The starting design was a helical minibinder of 91 residues that lay against a rhodanese-like domain-containing protein from Roseobacteraceae, chiefly through its first and sixth helices. All structures and effects described here were computed, and none was measured.

Target sequence: MLEFLEIFVGDGQGLLVDARMPDVYAAATLPGAVNLPAQTLRADNPYRDDLLTALGVRNGDHAGAFDLMFFGAGADDQDAPNALRSLLETGYPATKLKYYRGGMDNWRALGLTVAGKL

Starting binder sequence: QNALLRAYSIFIRIMVEARGSGKAKEAYKNLSEEDKKIFREGMKYFGKYDEIDEFFKRLDEDMSDSEFVETIAKYAPASLRPWFDILFKRQ

On binder helix 1, L5 nestled among target M21, P22, P37, Q39 and T40, while Y8 hydrogen-bonded to the backbone of target N35. Farther along, I12 met target L51, and V16 met target T53 and A54. Binder R6, S9, I10, R13, L31 and D35 surrounded target Y47, and R13 also formed a salt bridge with target D50.

On binder helix 6, W83 rested on target L15, V34, L36, A54 and L55 and made its own hydrogen bond to the N35 backbone. Binder S79, P82, I86 and L87 extended this face. Each mutant was built on the incumbent, the best design up to that point.

The mutant carrying I10L, R13Q, D35G and I86L had an interface predicted to be far less stable, and it was dropped. It could not be placed reliably, so its contacts were unknown. Binder I10, R13 and D35 had all touched target Y47, and I86 had touched target L15, V34 and F66. Disturbing several neighbours of that tyrosine together may have been the trouble, especially as glycine cannot supply aspartate's side-chain hydrogen bond.

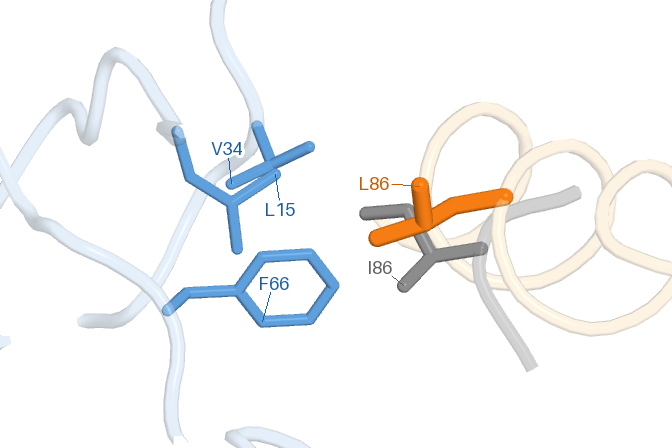
I86L is shown with the old side chain in gray, the new one in orange, and target L15, V34 and F66 in blue. Dashes in these pictures mark polar contacts in a single prediction; only those that persist from model to model count as bonds in the text.

With L5A, R6H and R90A, the design was predicted to bind worse, and the incumbent stayed. Of leucine's broad patch, A5 reached only target Q39, and A90 no longer held target F66. H6 preserved the contacts with target P46 and Y47. Lost packing at the shortened side chains was a likely cause, despite new contacts from binder L4 to target M21 and binder Y8 to target T40.

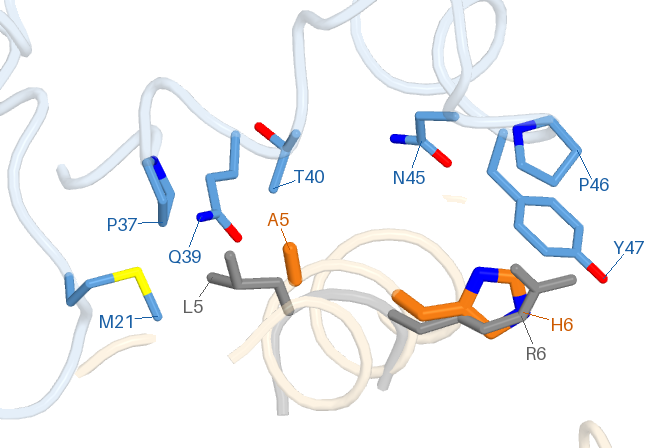
L5A and R6H are shown with target M21, P37, Q39, T40, P46 and Y47.

Together, I10P, S79F and L87I compromised predicted affinity and were not kept. P10 still touched target Y47, and I87 target A54, while F79 retained serine's contacts with target P22 and Y25 but not N35. Elsewhere, binder L5 left target T40, and binder R6 left target P46 and Y47. Proline lacks the amide hydrogen that a helix relies on, so it may have distorted helix 1.

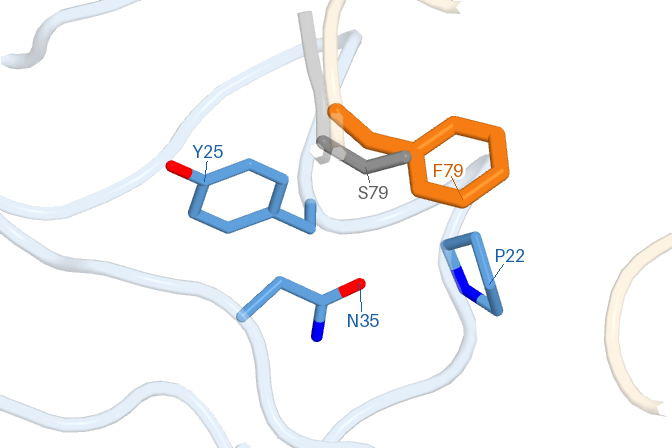
S79F is shown beside target P22, Y25 and N35.

The combination of Q1F, R13P and W83V amounted to a large downgrade in modelled binding and was discarded. No dependable complex emerged. Binder Q1 had only grazed target M21, making the other replacements likelier causes. Valine could neither span tryptophan's hydrophobic patch nor reproduce its bond to target N35, and proline put a helix breaker opposite target Y47 and D50.

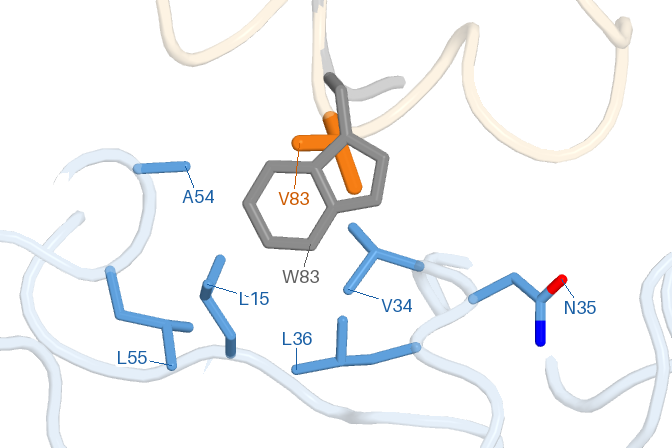
W83V is laid onto the incumbent's pose among target L15, V34, N35, L36, A54 and L55.

The verdict on Y8Q, I10D and R13W was sharply reduced predicted binding, which left the incumbent in place. The mutant's position on the target was uncertain. It had given up the ring that lay on target P22 and P37, put a charge where isoleucine had met target Y47, and exchanged the partner of target D50 for a bulky neutral group. Any of these could have contributed.

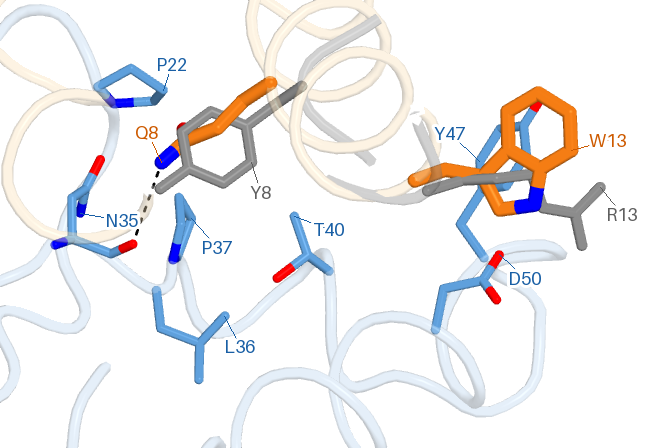
Y8Q and R13W are shown with target P22, N35, P37, Y47 and D50.

The replacements Q1V, I12L, Y45N and L87I made for a worse binder in the prediction and were set aside. V1 gained packing against target Q39 and N45 and a backbone hydrogen bond to target D44. L12 and I87 kept their target partners, L51 and A54. Binder position 45 lost a faint touch on target D23, and binder P82 slipped off target V34. These mixed changes did not clearly explain the decline.

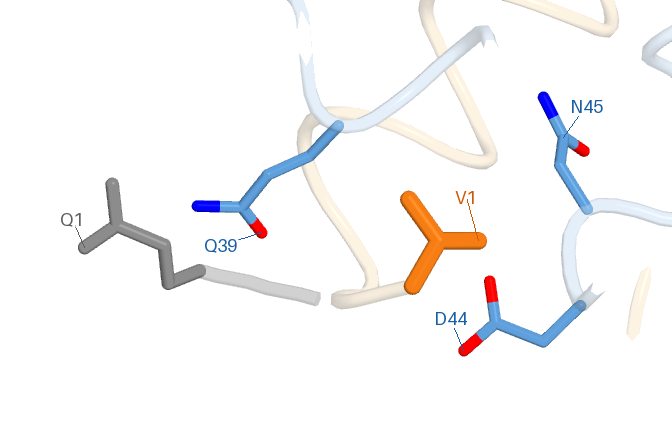
Q1V is shown near target Q39, D44 and N45, with the old binder laid onto the new pose.

After L5I, I12M, L31A and P82A, the modelled interface was plausibly less stable, so the incumbent stood. I5 lost target P22 and A31 lost target Y47, whereas M12 and A82 kept their partners. Binder R6 also withdrew from target P46 and Y47, and binder R13 lost its salt bridge. A looser hold around Y47 may have outweighed the extra packing gained by binder L4 and Y8.

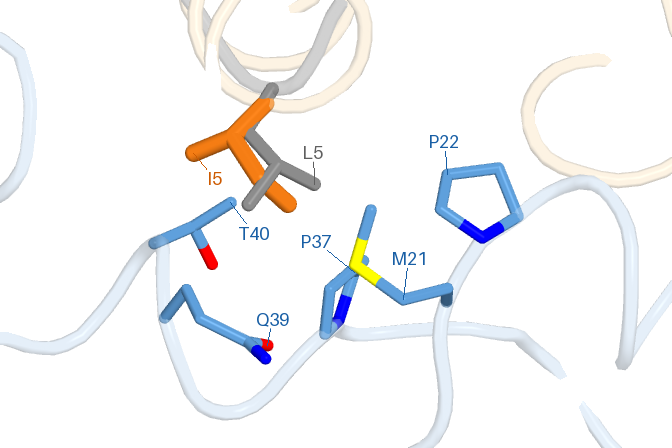
L5I is shown among target M21, P22, P37, Q39 and T40.

The mutant with Q1I, L31V, D35V and W83S was expected to bind far worse and went no further. It had no trustworthy placement. Serine was much too small to cover the nonpolar surface around target V34, L36 and A54, and V35 could not repeat aspartate's hydrogen bond to target Y47. Both regions of the interface may therefore have suffered at once.

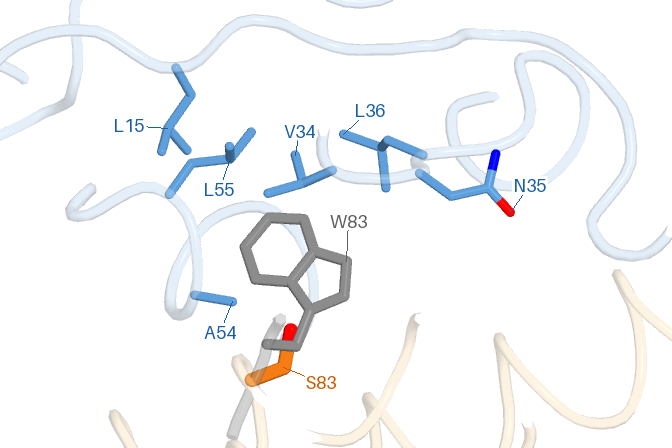
W83S is laid onto the incumbent's pose beside target L15, V34, N35, L36, A54 and L55.

Making R13A, G20E and K89L left predicted affinity about the same, without displacing the incumbent. A13 still touched target D50 but lost the salt bridge and the contact with target Y47. E20 formed a new salt bridge with target R58, and L89 stayed clear of the interface. Binder E17 no longer sat near the like-charged D50, while binder W83 lost target L15 and V34. R13 was thus dispensable in this setting, perhaps because the other electrostatic changes compensated.

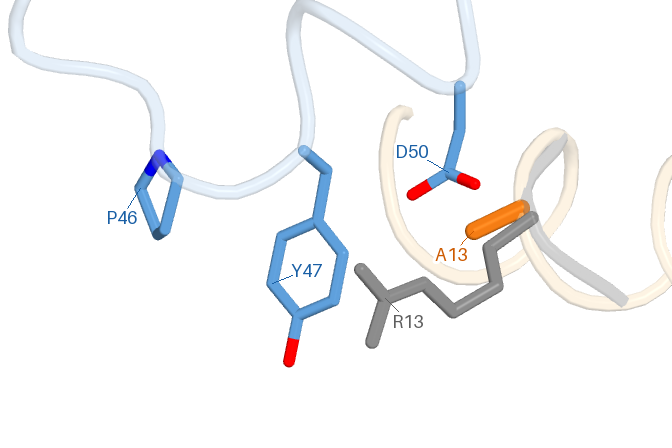
R13A is shown with target P46, Y47 and D50.

Y45K, S79W and I86F could be thought of as roughly neutral for computed binding, and they were not adopted. W79 kept target P22 and Y25 but lost N35, and F86 kept target L15 and F66 but lost V34. K45 made no lasting contact. The larger rings found no new partners, which suggested that these sites accepted bulk without rewarding it.

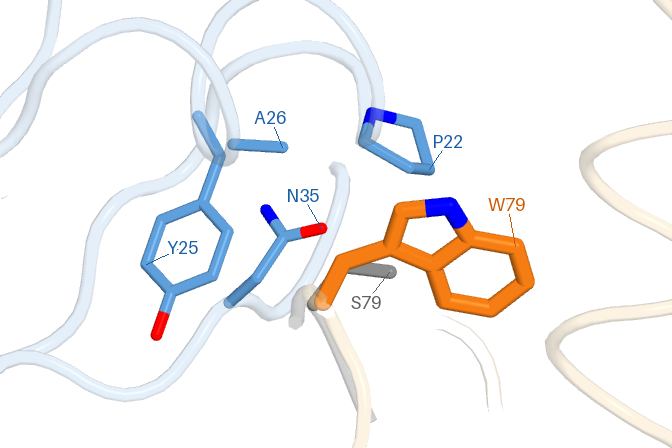
S79W is shown with target P22, Y25, A26 and N35.

For N2V, R6A, S9T and V16T, the computed verdict was greatly reduced binding, and the incumbent remained. With no reliable arrangement to inspect, only the old contacts offered clues. Binder R6 had lain along target P46 and Y47, and binder S9 had hydrogen-bonded to target N45, where threonine's added methyl might have crowded the fit. T16 also brought a hydroxyl to the site facing target T53 and A54.

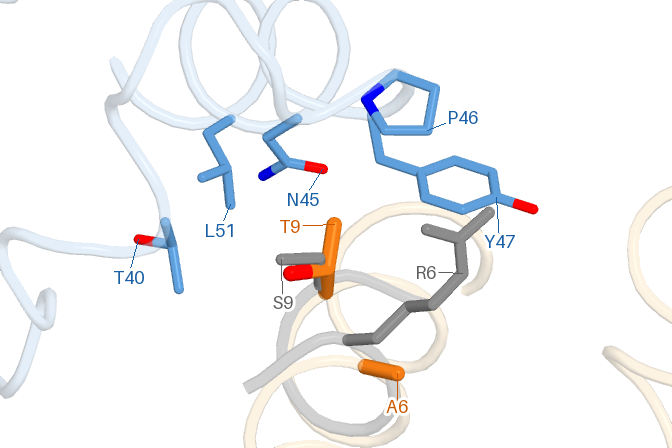
S9T and R6A are shown with target T40, N45, P46, Y47 and L51.

Against the target, L5E, Y8W, W83F and L87F made for a far worse predicted binder and were rejected. E5 retained only target M21 and Q39. W8 spread onto target L36 and L51, F83 covered less than tryptophan had, and F87 stayed on target A54. Neither W8 nor F83 hydrogen-bonded to the backbone of target N35. Losing those bonds while placing a charge in leucine's largely nonpolar site was a plausible explanation.

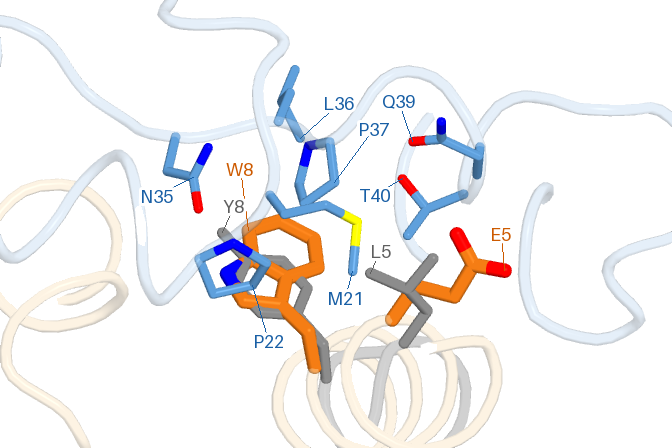
Y8W and L5E are shown with target M21, P22, N35, L36, P37 and Q39.

After G42E, Y49A and I86L, the modelled interface was plausibly more stable, and this mutant became the incumbent. Binder positions 42 and 49 had no persistent target contact before or after. L86 held target L15 and F66 but released V34, and binder S79, P82 and W83 each shed some packing. The contacts did not explain the gain, although an effect within the binder's own helices was possible, since glutamate and alanine both favor helical structure.

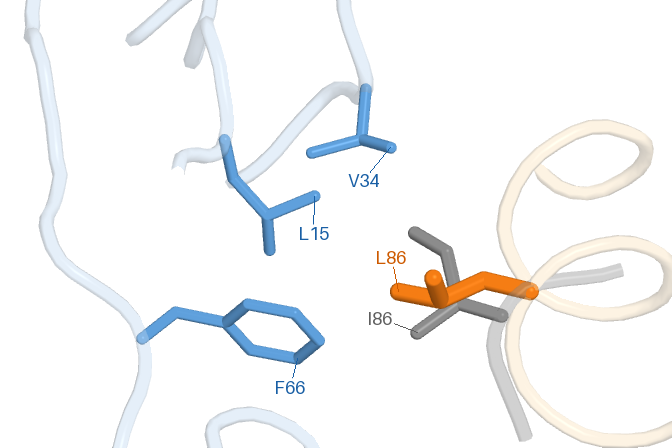
I86L is shown against target L15, V34 and F66.

With L4M, Y8H, Y45K and S66K added, the design was predicted to bind better and took over as incumbent. Where L4 had only brushed target P22, the longer, flexible M4 lay against both P22 and D23. H8 preserved tyrosine's packing on target P22 and P37 and its bond to the N35 backbone, and it added another hydrogen bond to N35. Neither lysine engaged the target. Histidine's ring can both donate and accept hydrogen bonds, which may have suited this site, though no replacement was tested alone.

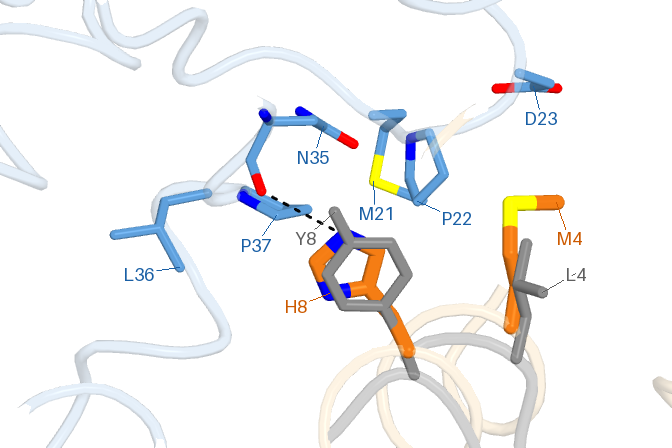
Y8H and L4M are shown with target M21, P22, D23, N35, L36 and P37.

Introducing I12V, R13E, V16L and R19W severely compromised predicted affinity, and the incumbent was retained. No convincing binding mode was found. E13 put a negative charge where arginine had paired with target D50, so repulsion was a reasonable suspect. Shrinking the side chain facing target L51 while enlarging those near target T53 could also have spoiled the seating of helix 1.

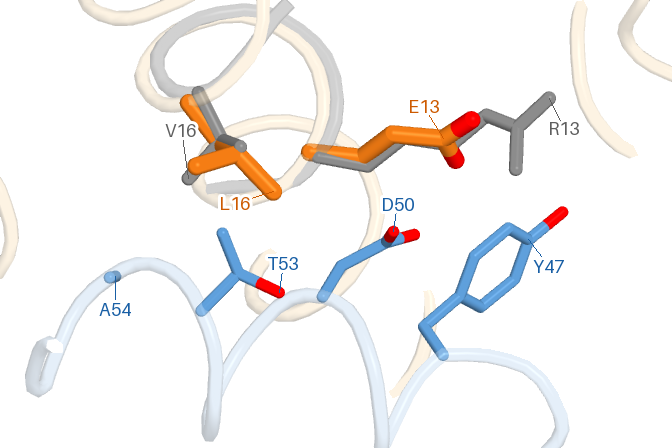
R13E and V16L are shown with target Y47, D50, T53 and A54.

The set L5I, R6Y, R19Q and D35N was a downgrade to expected binding and was not carried forward. I5 again lost target P22, suggesting that its branching fitted less well than leucine's. Y6 merely skimmed target D44, N45 and P46, giving up arginine's packing on P46 and Y47. Binder N35 kept the hydrogen bond to target Y47 but no longer packed against it, and Q19 remained peripheral. Thinner coverage of P22 and Y47 probably contributed.

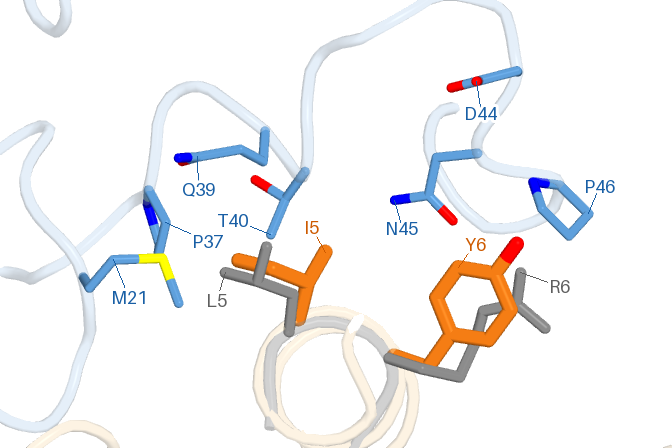
L5I and R6Y are shown with target M21, P37, Q39, T40, D44, N45 and P46.

The best design overall combined G42E, Y49A and I86L with L4M, Y8H, Y45K and S66K. Its interface was modelled with confidence, and it was predicted to bind better than the start.

Final binder sequence: QNAMLRAHSIFIRIMVEARGSGKAKEAYKNLSEEDKKIFREEMKKFGKADEIDEFFKRLDEDMSDKEFVETIAKYAPASLRPWFDLLFKRQ

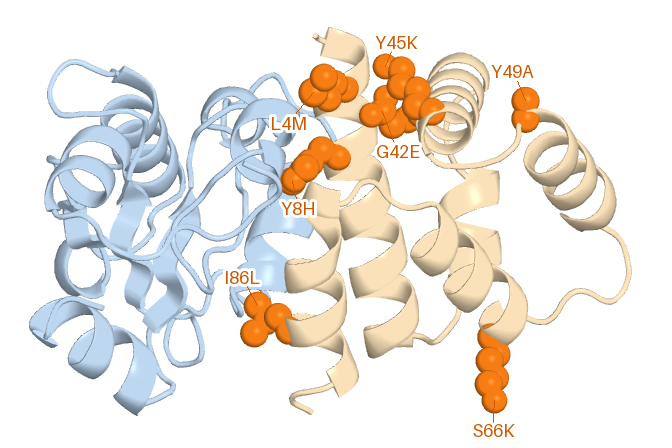
The final complex is shown with the target in pale blue, the binder in pale orange, and side chains that differ from the start as orange spheres.

Because replacements always came in groups, the preferences at single positions were inferences. The predictions favored a binder that held target N35 through hydrogen-bonding rings, with histidine at position 8 and tryptophan at 83, the latter also covering target V34, L36 and A54. They favored leucine at binder position 5 and methionine at 4 for the surface around target P22. They also favored keeping target Y47 enclosed by binder R6, S9, I10, L31 and D35, with the aliphatic I12 and V16 against target L51 and A54.

Binder positions 79 and 86 accepted other hydrophobic side chains. Position 13 suited arginine opposite target D50, though alanine was tolerated alongside a new salt bridge from position 20. The changes to avoid, as far as the predictions went, were a smaller side chain at binder position 83, a small or charged one at 5, proline within helix 1, added negative charge facing target Y47 and D50, and the loss of several contacts around Y47 at once.